Researcher: The target is the exodeoxyribonuclease 7 small subunit from Pseudomonadota.

Target sequence: MSEPSEPENFETALTELEALVRDMEAGKLSLDQSLCAYERGMRLLRYCQTTLSAAEQKVEVLSGTERGDSGADAGDAH

Starting binder: SLIATAKELVEIYEANGATEQADRERALIAKLEAIDADPGMDEEERERRIRSILRQGARIRLEVARILGARL

A model of the two together, with the target as the first chain:
């Protein structure tokens, strides 16, 4: 597997976000470390949003026939 | 920049219906802007305030992630 730049699943992302908050609230991080944790947290949130969006799109496809709309959605994912 | 990133977070929060969290993030943006506007602030004080803002922002992000997870 590559660098730990992306969590394996939503639950792992959430667990990591909890750990980042714990570390920041402990008050032991330097400014540089806090900035790194902030950037990581942004990437983790992006992952969570992307994962939810993908799941919601899959549900929409399964719940109905959306030939034209599916094409438009694919264009957005492009 | 931190302010640009925080503004992007507001957009994400609003898009996902996390309006309270977006309001709290806007308040953090205002604090960051006030720090940038104060050239006389002691550097140690500035760093302390930025760390506090980042800590508060991390809590907001966790709240939003939990909201997203509940929808999943």

All structures and binding effects here are computed predictions, not experimental measurements.

Does Ala65→Asn/Arg66→Asn in the binder leave binding intact?

Modeller: No, it is predicted to impair binding severely. Asn65 reaches the target's Leu17, but brings a polar amide into a largely hydrophobic patch. Asn66 loses arginine's salt bridge to the target's Glu18 and most of its contact with Leu14. Either change could be costly.

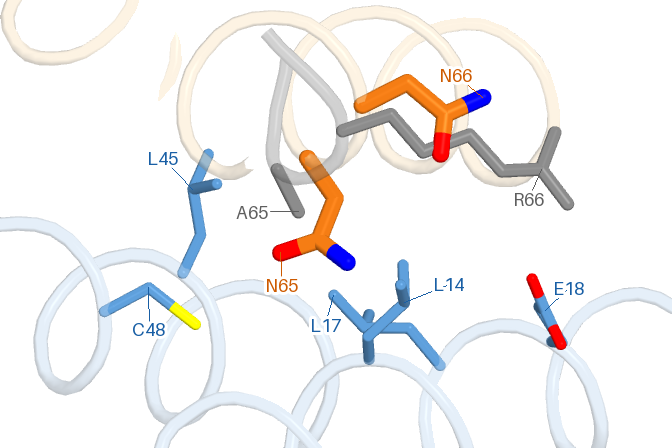
Ala65→Asn/Arg66→Asn near the target's Leu14, Leu17 and Glu18, with old side chains gray, new ones orange and target residues blue. Only one of the repeated predictions is pictured each time, with dashes for its possible hydrogen bonds; only those that persist from model to model count as bonds in the text.

Researcher: How would you characterise Ile50→Tyr/Ala65→Leu?

Modeller: Predicted binding is much weaker. Tyr50 rests on the target's Leu31, as isoleucine does. Leu65 presses into the target's Phe10, Leu14, Leu17, Leu45 and Cys48, which alanine only grazes, but the binder's Arg59, Arg66 and Leu68 each lose packing. The larger side chain may wedge the helices apart.

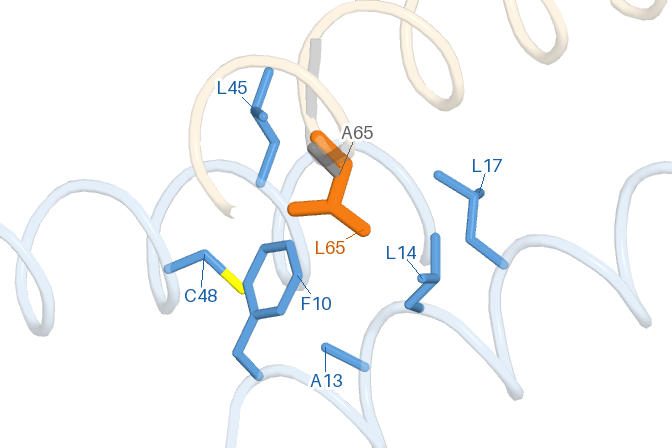
Ala65→Leu among the target's Phe10, Leu14, Leu17, Leu45 and Cys48.

Researcher: Is Glu8→Gln/Arg51→Thr expected to keep, gain or lose binding?

Modeller: It is likely to keep it. Gln8 trades a salt bridge and some packing for a hydrogen bond to the target's Arg46, while the shorter Thr51 only brushes the target's Leu31. Neither original charge appears essential. The starting design remains the running best.

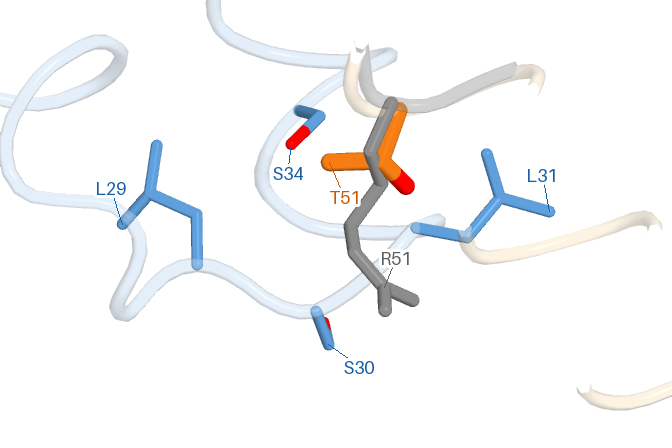
Arg51→Thr beside the target's Leu29, Leu31 and Ser34.

Researcher: Is Ala6→Val/Arg59→Lys an upgrade or a downgrade?

Modeller: A predicted downgrade. Val6 makes fuller contact with the target's Tyr38, and Lys59 preserves the salt bridge to its Glu25. The binder's Arg61 slips off the target's Leu45, but otherwise the contacts offer little explanation.

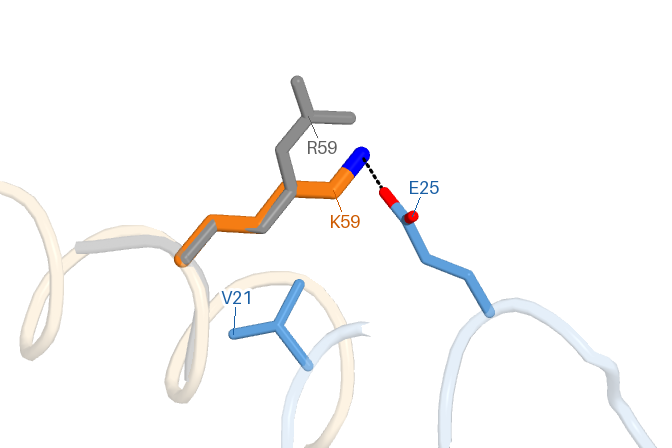
Arg59→Lys beside the target's Val21 and Glu25.

Researcher: Does binding survive Leu62→Gln/Arg66→Lys?

Modeller: No, the predicted loss is large. Leu62, on the binder's third helix, covers the target's Leu17, Glu18 and Val21, whereas polar glutamine holds only Val21. Lys66 keeps a positive charge but makes no lasting contact, so the salt bridge to the target's Glu18 goes too.

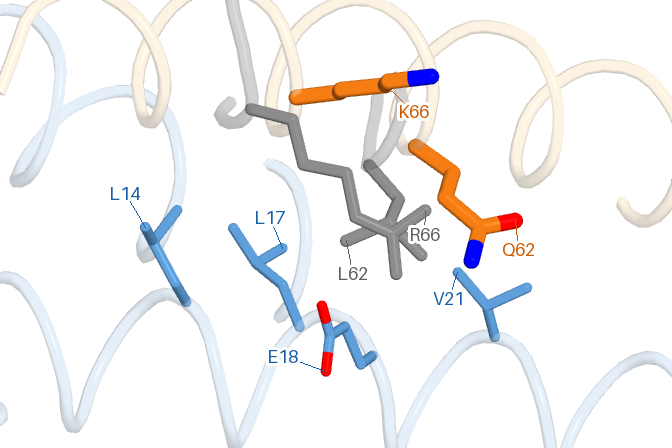
Leu62→Gln/Arg66→Lys facing the target's Leu14, Leu17, Glu18 and Val21.

Researcher: What is the outcome of Glu25→Asp/Leu62→Val/Ala65→Leu?

Modeller: Sharply impaired binding, by prediction. Position 25, on the binder's second helix, hardly meets the target either way. The shorter Val62 no longer reaches the target's Val21, and Leu65 again fills the patch around the target's Leu14 and Leu45. Every candidate enlarging Ala65 has fared poorly, suggesting tight space, though each carries other mutations.

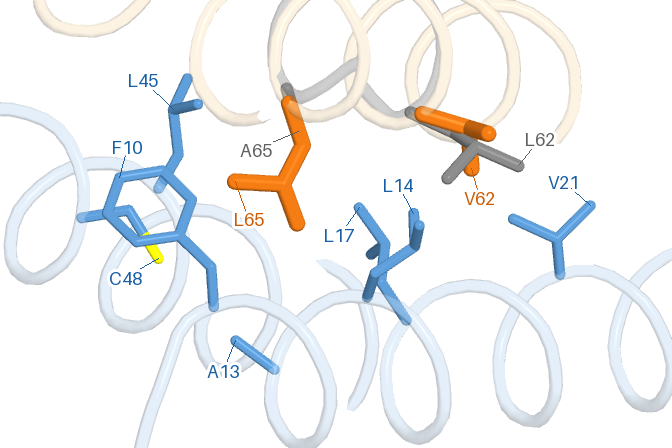
Leu62→Val/Ala65→Leu near the target's Leu14, Leu17, Val21 and Leu45.

Researcher: Should Leu54→Ile/Val64→Ala/Leu68→Thr keep, gain or lose binding?

Modeller: It is likely to lose a great deal. Ile54 gives up the target's Tyr38, Ala64 nearly lets go of its Leu45, and Thr68 keeps its Cys48 and Leu52 but drops Phe10 and Gln49. Thinner hydrophobic packing along the binder's third helix is a plausible cause.

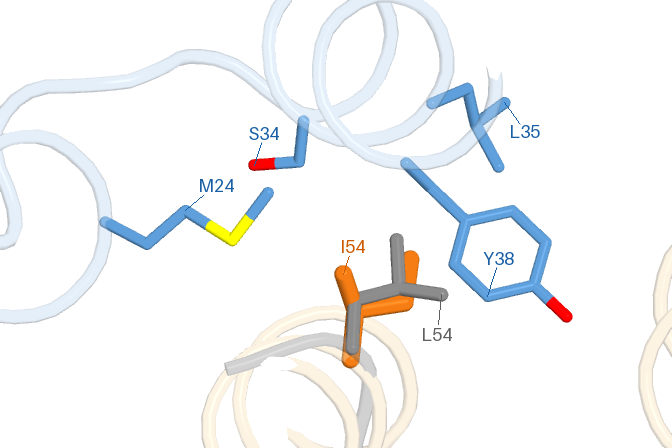
Leu54→Ile beside the target's Ser34, Leu35 and Tyr38.

Researcher: Is Glu47→Asp/Leu68→Met a step up or down?

Modeller: A predicted step up, and this candidate becomes the running best. Asp47 stays against the target's Leu31. Met68 retains leucine's contacts with the target's Phe10, Cys48, Gln49 and Leu52, and adds Leu45. Its longer, flexible chain may suit that pocket, although the mutations come together and cannot be credited separately.

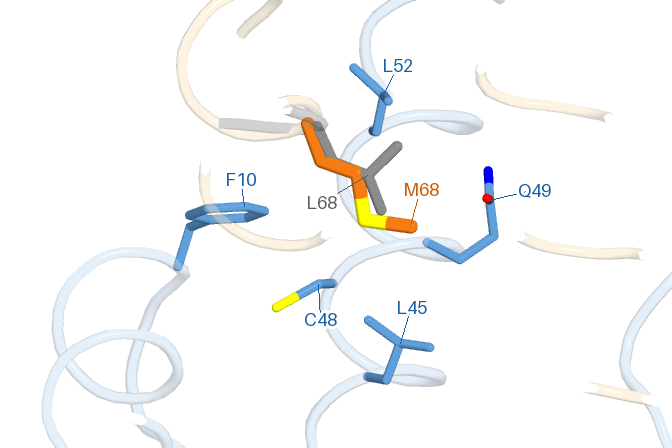
Leu68→Met among the target's Phe10, Leu45, Cys48, Gln49 and Leu52.

Researcher: Does Asp47→Ile/Arg66→Tyr/Met68→Trp leave binding intact?

Modeller: No, predicted binding falls steeply. Ile47 and Trp68 touch the same target residues as their predecessors. Tyr66 replaces the salt bridge to the target's Glu18 with packing and a hydrogen bond, and the binder's Asn16 loses its hydrogen bond to the target's Gln49. The missing charge or tryptophan's bulk could be responsible.

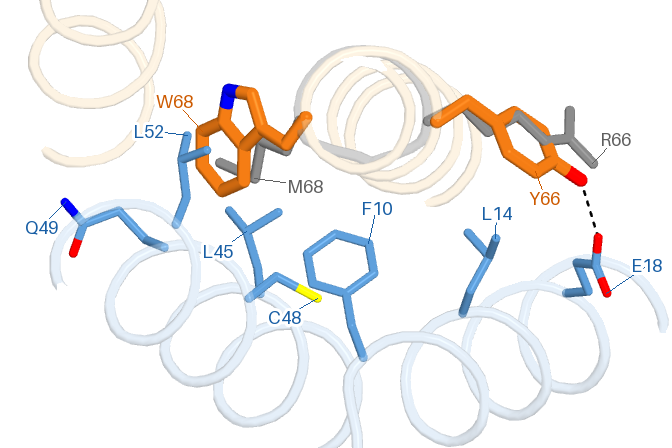
Arg66→Tyr/Met68→Trp near the target's Phe10, Leu14, Glu18 and Leu52.

Researcher: Characterise the outcome of Leu54→Trp/Arg61→Phe/Met68→Phe.

Modeller: Modelled binding is greatly impaired. Trp54 loses the target's Tyr38. Phe61 picks up the target's Met42, but gives up Leu45 and arginine's hydrogen bond to the Gly41 backbone. Phe68 keeps methionine's partners. Together these rigid rings may fit poorly against the target's helices.

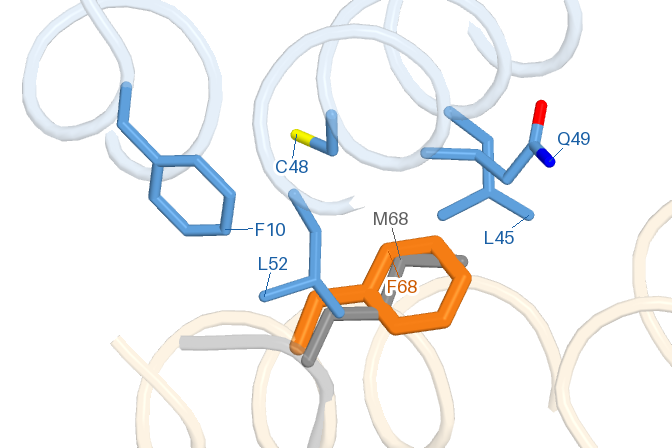
Met68→Phe among the target's Phe10, Leu45, Cys48, Gln49 and Leu52.

Researcher: Is Leu9→Trp/Leu54→Phe/Arg55→Phe expected to keep, gain or lose binding?

Modeller: It is likely to lose binding. Trp9, on the binder's first helix, extends from the target's Met42 to Leu45 and Arg46, while the neighbouring Glu8 and Ile12 of the binder shed some packing. Phe54 and Phe55 keep their predecessors' partners, though Phe55 removes a positive charge beside the target's Glu25. The contacts single out no cause.

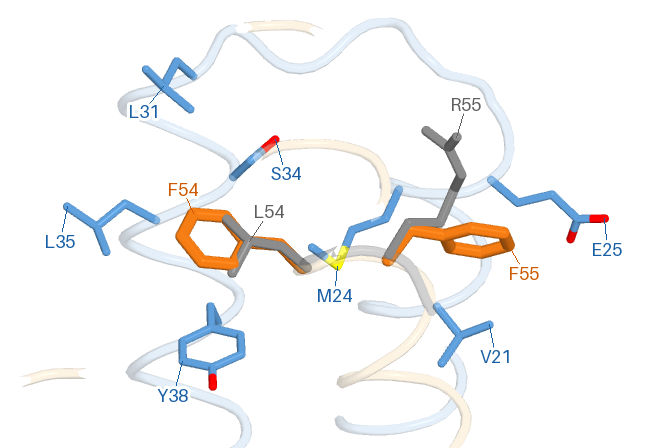
Leu54→Phe/Arg55→Phe along the target's Met24, Glu25, Leu35 and Tyr38.

Researcher: Is Leu9→Phe/Lys31→Gln/Arg61→Lys an upgrade or a downgrade?

Modeller: A predicted upgrade, carried forward as the running best. Phe9 reaches beyond the target's Met42 to Leu45 and Arg46, as tryptophan does, but with a smaller ring. Lys61 leaves the target's Gly41, hydrogen-bonds to its Tyr38 and lies along Tyr38, Met42 and Leu45. The binder's position 31 makes no lasting contact before or after, so a better fit at 9 or 61 is the likelier explanation.

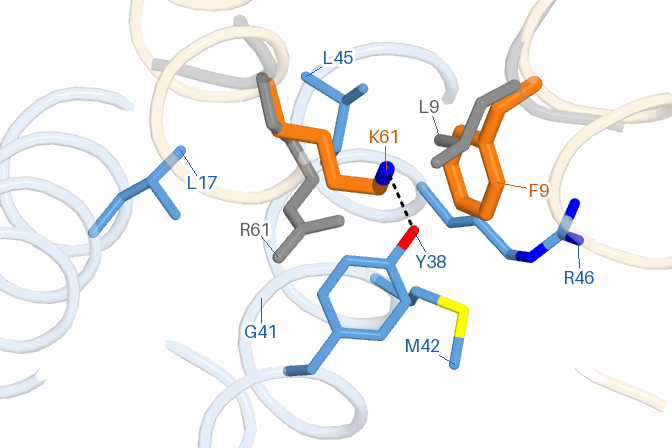
Leu9→Phe/Arg61→Lys against the target's Tyr38, Met42, Leu45 and Arg46.

Researcher: Does Thr5→Ser/Lys61→Leu/Met68→Phe preserve binding?

Modeller: Yes, predicted binding is essentially untouched, and the running best stands. Ser5 still meets the target's Met42. Leu61 exchanges the hydrogen bond for added packing on the target's Leu17 and Gly41, and Phe68 matches methionine's contacts. Phenylalanine can evidently be accommodated at 68, so its earlier poor showing may owe more to the accompanying mutations.

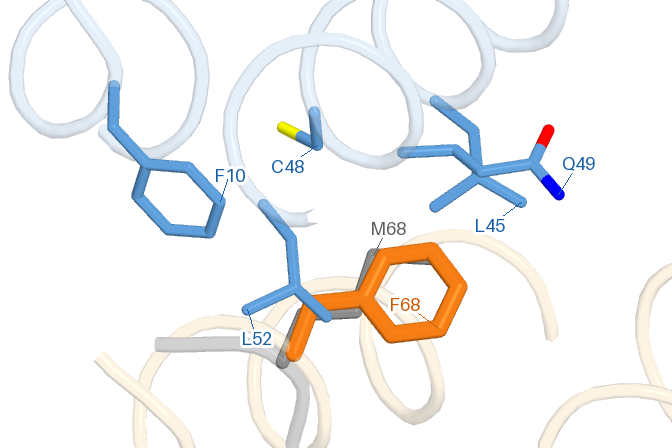
Met68→Phe in the pocket of the target's Phe10, Leu45, Cys48 and Leu52.

Researcher: How would you describe the effect of Lys61→Arg/Met68→Leu?

Modeller: A large predicted loss of binding. Both positions return to their starting residues. Arg61 gives up the hydrogen bond to the target's Tyr38 and contact with its Met42, while Leu68 falls short of its Leu45. This suggests that at least one of these positions contributes to the earlier gains.

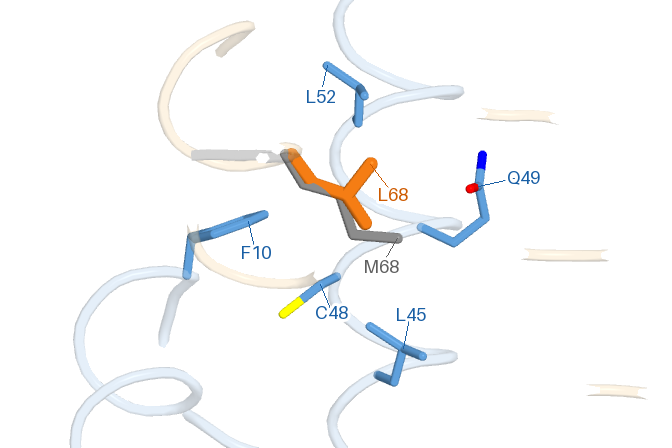
Met68→Leu near the target's Phe10, Leu45, Cys48 and Leu52.

Researcher: Would Tyr13→Asn/Arg59→His keep, gain or lose binding?

Modeller: It is expected to lose much of its strength. Tyr13 lies on the target's Leu45, whereas the small, polar Asn13 finds no steady partner. His59, usually uncharged, makes a hydrogen bond to the target's Glu25 in place of a salt bridge. The binder's Lys61 also leaves the target's Leu45, so both packing and charge pairing may suffer.

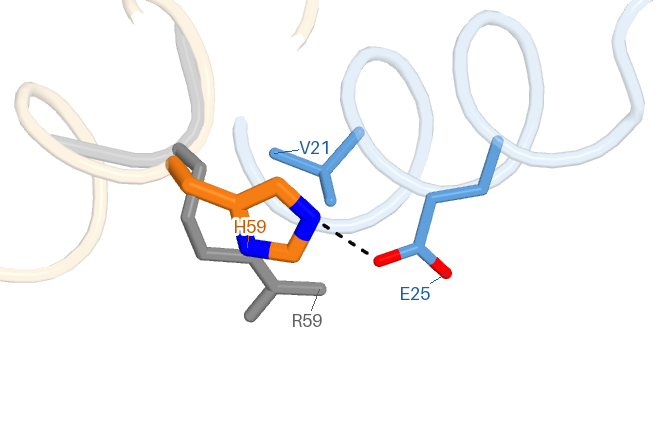
Arg59→His beside the target's Val21 and Glu25.

Researcher: Is Arg55→Gln/Ala58→Leu/Arg71→Lys a move up or down?

Modeller: Neither; the prediction is a sideways move, and the running best is unchanged. Gln55 keeps the target's Met24 and Glu25. Leu58 spreads from the target's Met24 onto Leu17, Leu20, Val21, Tyr38 and Gly41. Lys71 stays on the target's Leu52 but loses the salt bridge to Glu56. Gains and losses may cancel, or each may matter little.

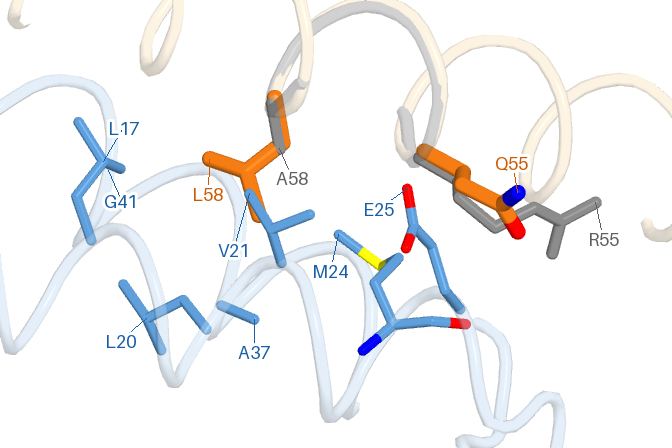
Arg55→Gln/Ala58→Leu near the target's Leu17, Leu20, Val21, Met24 and Glu25.

Researcher: Does Leu54→Phe/Lys61→Leu leave binding intact?

Modeller: Yes, predicted binding is about the same, so neither mutation is kept. Phe54 adds the target's Leu31 to Ser34, Leu35 and Tyr38. Leu61 again trades the hydrogen bond for broader packing, suggesting that lysine's charge is dispensable there.

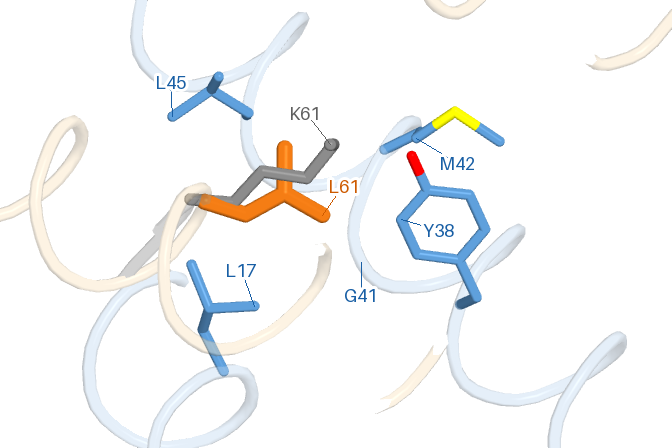
Lys61→Leu among the target's Leu17, Tyr38, Gly41, Met42 and Leu45.

Researcher: Which design is best overall?

Modeller: The one carrying Leu9→Phe/Lys31→Gln/Glu47→Asp/Arg61→Lys/Leu68→Met. It is predicted to bind far better than the starting design, with a confidently modelled interface.

Final binder: SLIATAKEFVEIYEANGATEQADRERALIAQLEAIDADPGMDEEERDRRIRSILRQGARIKLEVARIMGARL

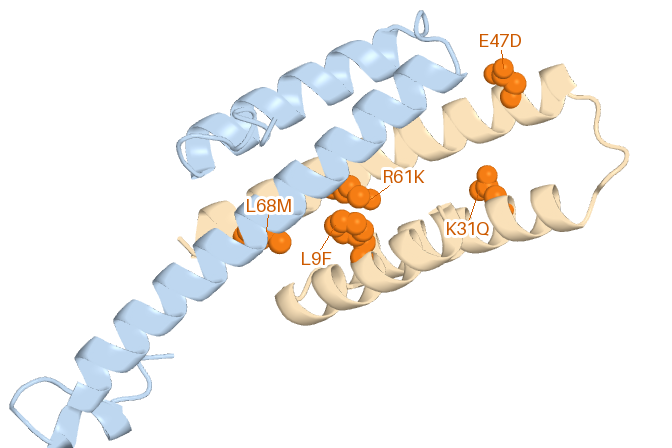
The final complex, with the target pale blue, the binder pale orange and side chains that differ from the start as orange spheres.

Researcher: What does this target want from a binder?

Modeller: The predictions favor a close hydrophobic fit from the binder's first and third helices. Met68 suits the pocket around the target's Phe10, Leu45 and Leu52, with phenylalanine tolerated. Position 61 takes lysine or leucine across the target's Tyr38, Met42 and Leu45, while the binder's Phe9, Tyr13 and Val64 also cover Leu45. Leucine at 62 covers the target's Leu17 and Val21, and leucine or phenylalanine at 54 meets its Leu35 and Tyr38. Alongside this packing, the predictions favor arginines at 59 and 66, paired with the target's Glu25 and Glu18.

They argue against enlarging Ala65, shortening the hydrophobic anchors or making them polar, and introducing tryptophan at 9, 54 or 68. Since every candidate combines mutations, these preferences are inferences. Extra contacts alone are a poor guide, as some candidates gain them with no predicted improvement in binding.